Researcher: The target, an archaeal DUF5655 domain-containing protein, presents charged, aromatic and small residues side by side. A nanobody covering them has to compensate for the water it strips away.

The target sequence is: MKNPGHLFLWARLAEIVRDGSAGLPVTVDEPGDLRIETGAGRPFASVRIQLHHVGVYLLPLYYYPYILPSSLESKKSGAATLRFTNEEDAMIGELGTLIERCLSTIGNY

The starting nanobody is: AVQLQASGGGFVQPGGSLRLSCAASGFDVDEYVMGWFRQAPGKEREFVSAILPFDDRTYYADSVKGRFTISRDNSKNTVYLQMNSLRAEDTATYYCAASKSPGPSIESKYKYWGQGTQVTVSS

Structure prediction before any mutation:
């Protein structure tokens, strides 16, 4: 685990992603690394501890960038990653909405 | 500052192999679409290969499928293009590039570009 100090942050983010994507195959679920695929075997979501942040990786966000709530724009890094550093960040609550939007896209890519 | 540094080009006989490297600074290569393009003299720059962020799904131009392999090493923040079974038609300047947008084969989607490295395949 790259940064054990982010385990509470990871657990909170992973809970939101796991709950929001219930019914999809979970391919990895261990402390600091959650990975979820579509039924077709494409990546859907991942929550992983990195050296300086916890990354939430969302393949649907790459294909449909417009689904990103404006409240989360400051968290976006690169094409399809949200970075969080603080478990008390008020914007974490918005992640559930984004996951719901991501689910609506699965059949389209 | 964002920079992409392509290297590893050179002279090789037909049937030979080369590995190109694209070292990135200022961003993480696993968070971007990373692509290779090439331009032969007198021709338009064309798509060669790309690798998606997160997914590691890869894309190849038909002319290079089965001969070229794109890969990513996050610990070195570097993308590679392994080029096998090289042909004279592969002679070009090869450029690496990065994009935040869908359309991995679409040149205009790539915001950051390296300076290129020359590959020459001749007998």

Modeller: Every structure and binding outcome here is a computed estimate, and none has been measured. Numbering is sequential along each chain, with no antibody scheme. Each design is compared with the template, meaning the best design so far.

Researcher: Is G103Y, in the binder's CDR3, deleterious to binding?

Modeller: Yes, it is predicted to be deleterious. A bulky ring replaces flexible glycine, but neither version can be placed reliably on the target, so contacts cannot explain the loss.

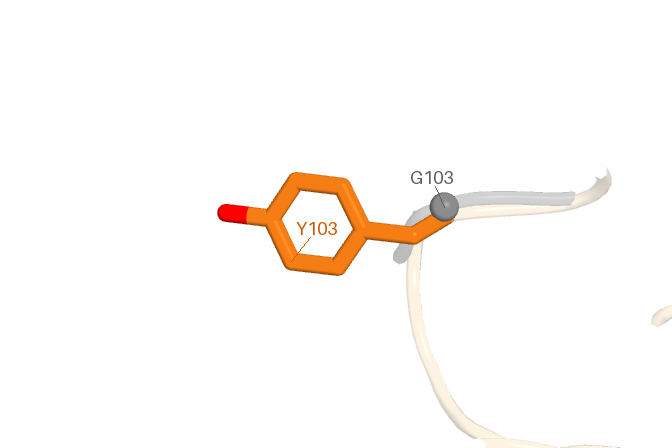
G103Y, old binder overlaid on the new pose, with the old side chain gray and the new orange; target residues, blue in close-ups, are too distant to appear. Only one of the repeated predictions is pictured each time, with dashes for its possible hydrogen bonds; some don't hold up in repeat predictions, and the text doesn't count them.

Researcher: Does binding get worse or better with Y32Q, in CDR1?

Modeller: Worse, the prediction says. An aromatic ring gives way to a polar amide, with no dependable pose to show why that matters.

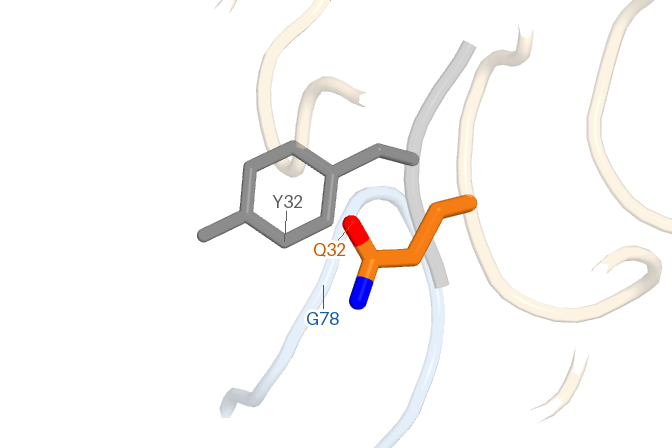
Y32Q, with target G78.

Researcher: Is S99M+S101G, in CDR3, an upgrade?

Modeller: No, a predicted downgrade. Two hydroxyls go, one side chain growing and the other vanishing. The docking stays uncertain, and neither substitution can be blamed individually.

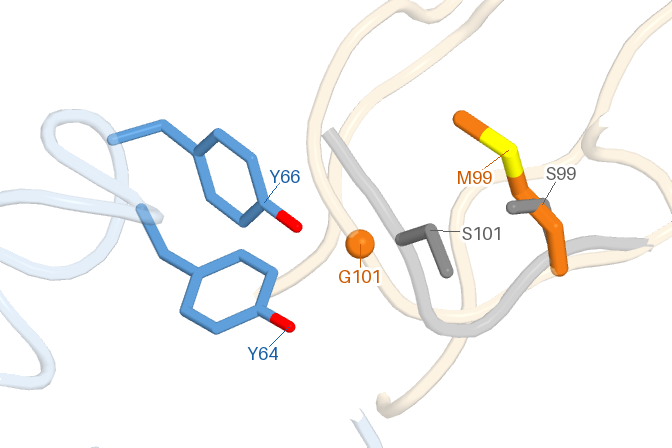
S99M+S101G, old binder overlaid on the new pose, with target Y64 and Y66.

Researcher: Is Y32R+S101T predicted to bind more strongly?

Modeller: No, it is predicted to bind more weakly. CDR1 gains a positive charge and CDR3 a methyl group, still without a trustworthy interface to interpret. The start remains the template.

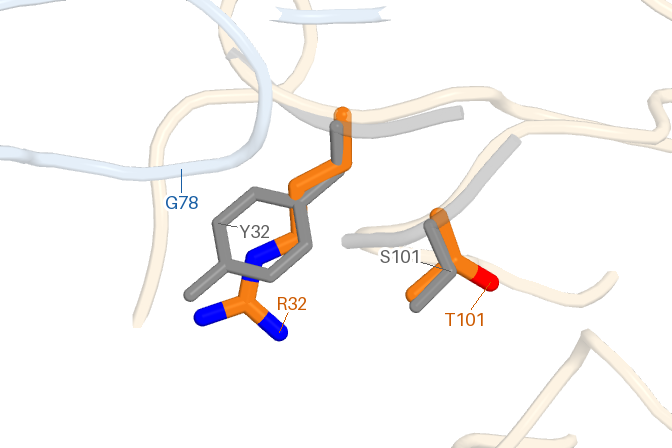
Y32R+S101T, with target G78.

Researcher: True or false: D30E, in CDR1, would cost some binding.

Modeller: False; it gains a great deal of predicted binding. The binder now has a well-defined pose, in which its E30 forms a salt bridge with R48 on a target strand. The charge is unchanged, so glutamate's extra methylene probably supplies reach that aspartate lacks. This design becomes the template.

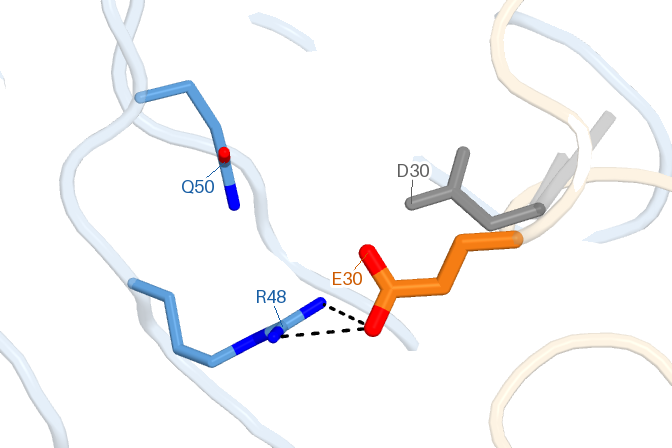
D30E, with target R48 and Q50.

Researcher: Is E30Y+F54R, spanning CDR1 and CDR2, deleterious?

Modeller: Yes, severely so in the prediction. In the template, binder E30 pairs with target R48, while binder F54 rests against target R48 and Y57. Removing the acid and adding a positive charge nearby plausibly turns attraction into repulsion, but no reliable pose remains to confirm it.

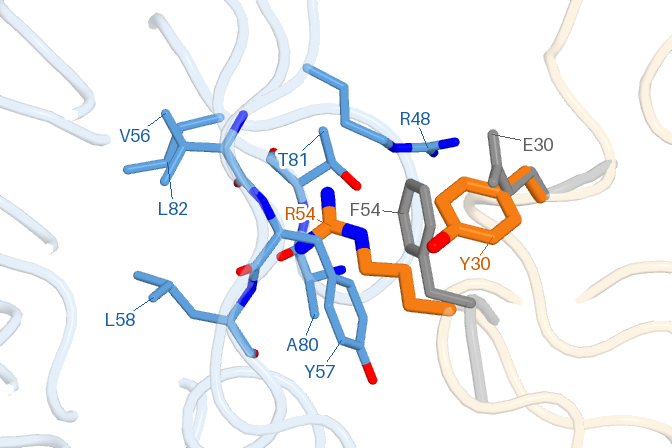
E30Y+F54R overlaid on the template's pose, with target residues including R48 and Y57.

Researcher: Does binding get worse or better with E31L+Y59V?

Modeller: Far worse, as modelled, and the pose becomes uncertain. In CDR1, E31 hydrogen-bonds to target S77, packs against target T81 and forms a salt bridge with target R83, while its backbone bonds to that of target A79. Leucine cannot supply the polar side-chain contacts. Y59 in CDR2 only grazes target Y63, so E31L is the likelier cause, though it is not isolated.

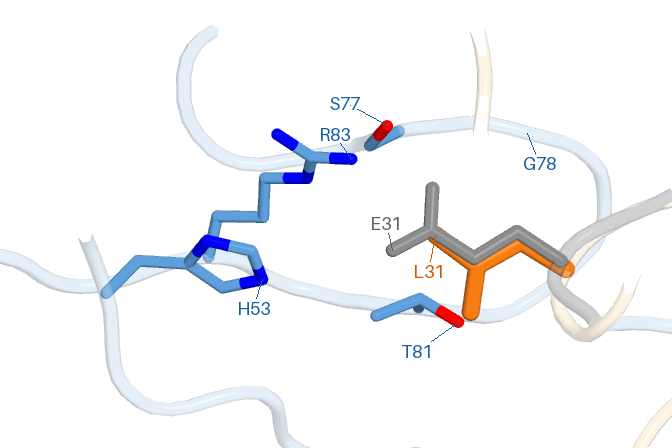
E31L overlaid on the template's pose, with target residues including S77, T81 and R83.

Researcher: Is D55I, in CDR2, an upgrade?

Modeller: No, a large predicted downgrade. Binder D55 forms a salt bridge with R42 and touches P43, both in a target loop. Isoleucine cannot pair with arginine, which may be why the binder no longer docks convincingly.

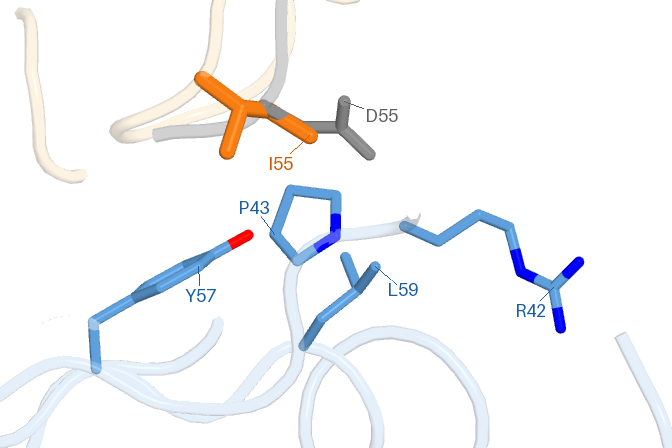
D55I, with target R42, P43, Y57 and L59.

Researcher: Is F54Y predicted to bind more strongly?

Modeller: No, weaker binding is expected. Either ring lies against target R48 and Y57, so the contacts leave this unexplained. The added hydroxyl may be costly to bury.

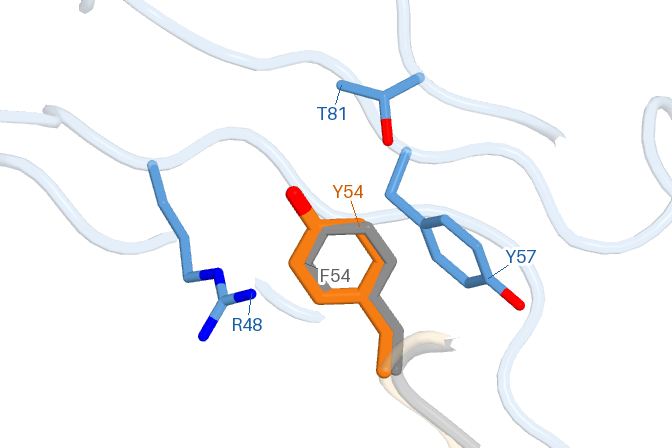
F54Y, with target R48, Y57 and T81.

Researcher: True or false: F54L+P104V would cost some binding.

Modeller: False; it gains predicted binding. Binder L54 keeps the contact with target Y57 and trades target R48 for L58 and A80, nonpolar partners that should suit leucine. Position 104 in CDR3 only brushes target Y62, before and after. Binder P53 also gains packing against target Y62 and A79, and binder K100 against that same alanine. This design cannot apportion the credit, and both substitutions enter the template.

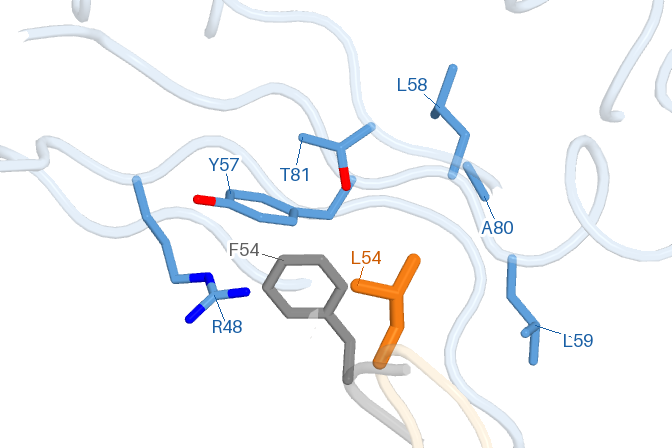
F54L, with target residues including R48, Y57, L58 and A80.

Researcher: Is Y32H deleterious?

Modeller: Yes, it is predicted to be strongly deleterious. Both rings sit against target G78. Elsewhere, binder L54 gains target L59, but binder D55 loses target P43 and binder K100 loses target A79. A smaller, more polar ring may cover the glycine less well, although these shifts hardly explain so large a loss.

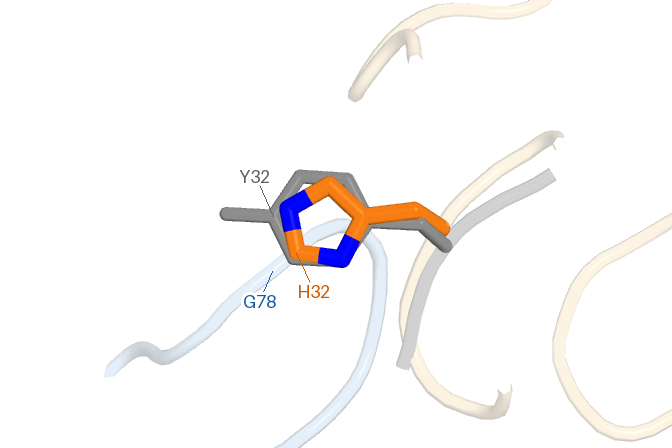
Y32H, with target G78.

Researcher: Does binding get worse or better with E30A?

Modeller: Far worse, by the computed estimate. Alanine cannot form the salt bridge to target R48, and the pose becomes unreliable. Taken with the aspartate version, this suggests that position 30 needs both charge and length.

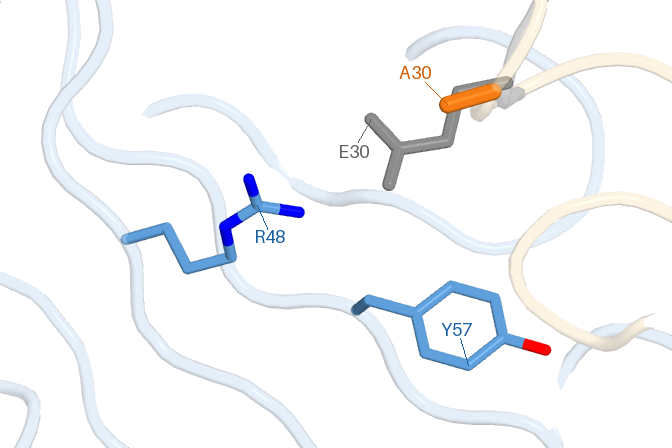
E30A, with target R48 and Y57.

Researcher: Is E31N+D55M an upgrade?

Modeller: No, a steep predicted downgrade, with no settled pose. Neutral side chains replace the acids that pair with target R83 and R42, respectively. Losing those bridges is a plausible cause, though their shares cannot be separated.

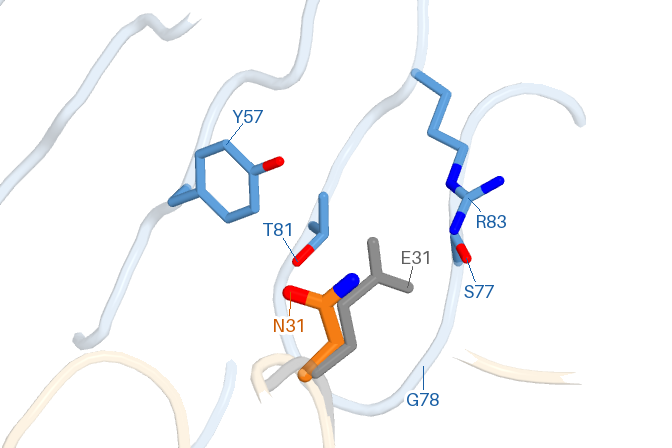
E31N overlaid on the template's pose, with target residues including S77, T81 and R83.

Researcher: Is D55W predicted to bind more strongly?

Modeller: No, more weakly, as modelled. Tryptophan keeps target P43 and reaches target A45 and S46, but gives up the bridge to target R42 and the packing against target L59. Binder P53 also loses target Y62 and A79. Binder E30 gains a hydrogen bond to target Q50, and binder R57 escapes the like charge of target R42, but these gains apparently fall short.

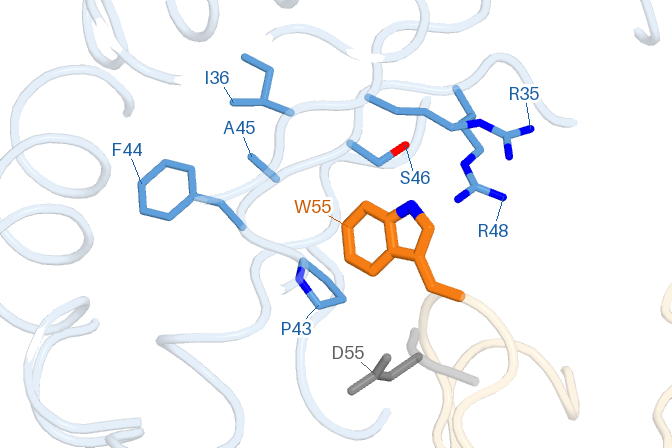
D55W, with target residues including P43, A45 and S46.

Researcher: True or false: L52P, in CDR2, would cost some binding.

Modeller: False; predicted binding improves. Proline packs against Y62 on a target helix, as leucine does. Nearby, binder L54 gains target L59, and binder D55 gains a hydrogen bond to target Y63 while leaving target P43. Proline's restricted backbone may hold the loop in a shape that places these neighbours better. L52P joins the template.

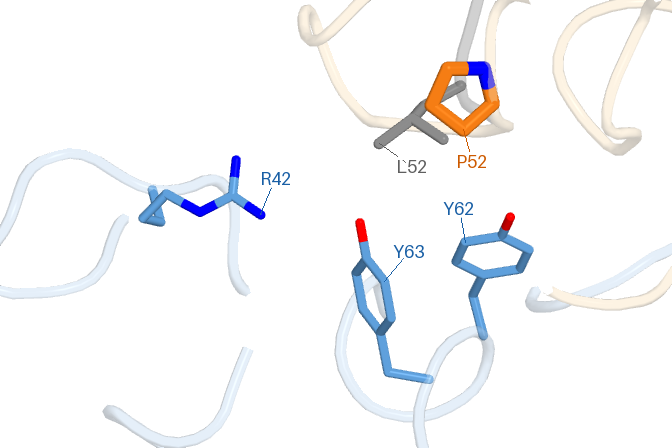
L52P, with target R42, Y62 and Y63.

Researcher: Is L54F deleterious in this template?

Modeller: Yes, it is computed to be deleterious. Leucine touches target Y57, L58, L59 and A80, whereas phenylalanine keeps only the tyrosine. Binder P52 loses target Y62, and binder D55 loses target R42 and L59. Binder D56 takes over the salt bridge and binder P102 meets target Y63, but the larger ring seems to unsettle CDR2.

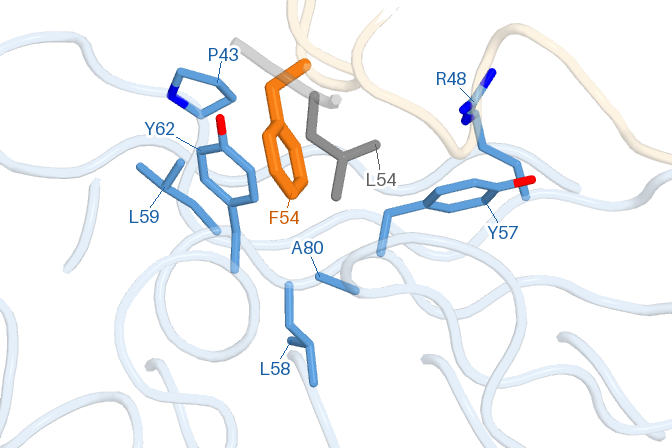
L54F, with target residues including Y57, L58, L59 and A80.

Researcher: Does binding get worse or better with L54F+K100T?

Modeller: Most likely neither, according to the prediction. Here binder F54 contacts target Y57, A80 and T81, while threonine in CDR3 lies against target G78 and A79, as lysine does. Target Y63 gains contact with binder P102 but loses its hydrogen bond to binder D55. Since L54F alone fares worse, K100T appears to offset it, perhaps by letting the ring settle differently. The template stays.

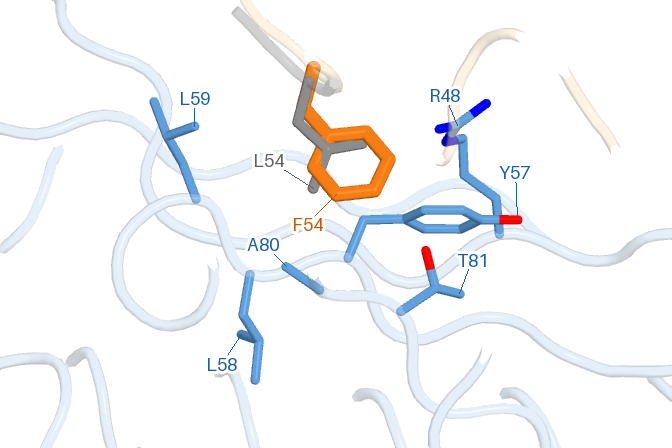
L54F in the paired design, with target residues including Y57, A80 and T81.

Researcher: Is Y32F an upgrade?

Modeller: No, more of a predicted sidegrade, and it is not carried forward. Phenylalanine covers target G78 as tyrosine does, so the hydroxyl looks dispensable. Given the losses with histidine and glutamine, a six-membered aromatic ring is probably what matters.

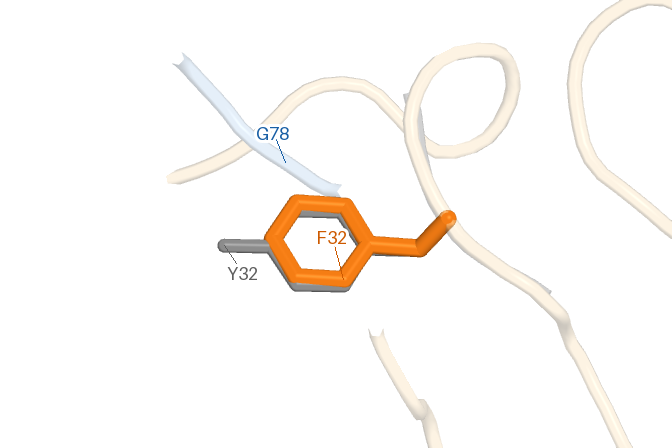
Y32F, with target G78.

Researcher: Which design is best overall?

Modeller: D30E+L52P+F54L+P104V, which has a confidently modelled interface and is predicted to bind far better than the start.

Its sequence is: AVQLQASGGGFVQPGGSLRLSCAASGFDVEEYVMGWFRQAPGKEREFVSAIPPLDDRTYYADSVKGRFTISRDNSKNTVYLQMNSLRAEDTATYYCAASKSPGVSIESKYKYWGQGTQVTVSS

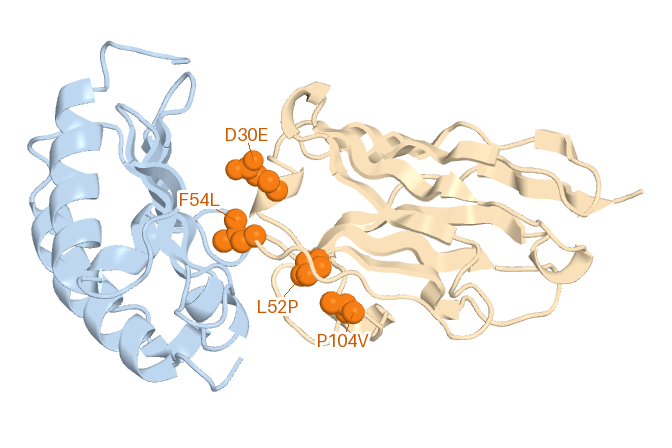
The whole final complex, target pale blue and binder pale orange, with side chains that differ from the start as orange spheres.

Researcher: What does this target want from a binder?

Modeller: The predictions favor acids facing its arginines: binder E30 for target R48, binder E31 and D28 for target R83, and binder D55 for target R42. Glutamate's length appears important at 30, while D28's role rests on the modelled structure alone.

They also favor compact nonpolar packing in CDR2, with proline at 52 against target Y62 and leucine at 54 against target Y57, L58, L59 and A80. In CDR1, either tyrosine or phenylalanine at 32 suits target G78. The separate value of binder V104 is unknown.

They argue against neutralizing the acids at binder positions 30, 31 and 55, shortening E30, or putting histidine or glutamine at 32. An aromatic ring at 54 is also risky, with phenylalanine matching leucine only alongside K100T.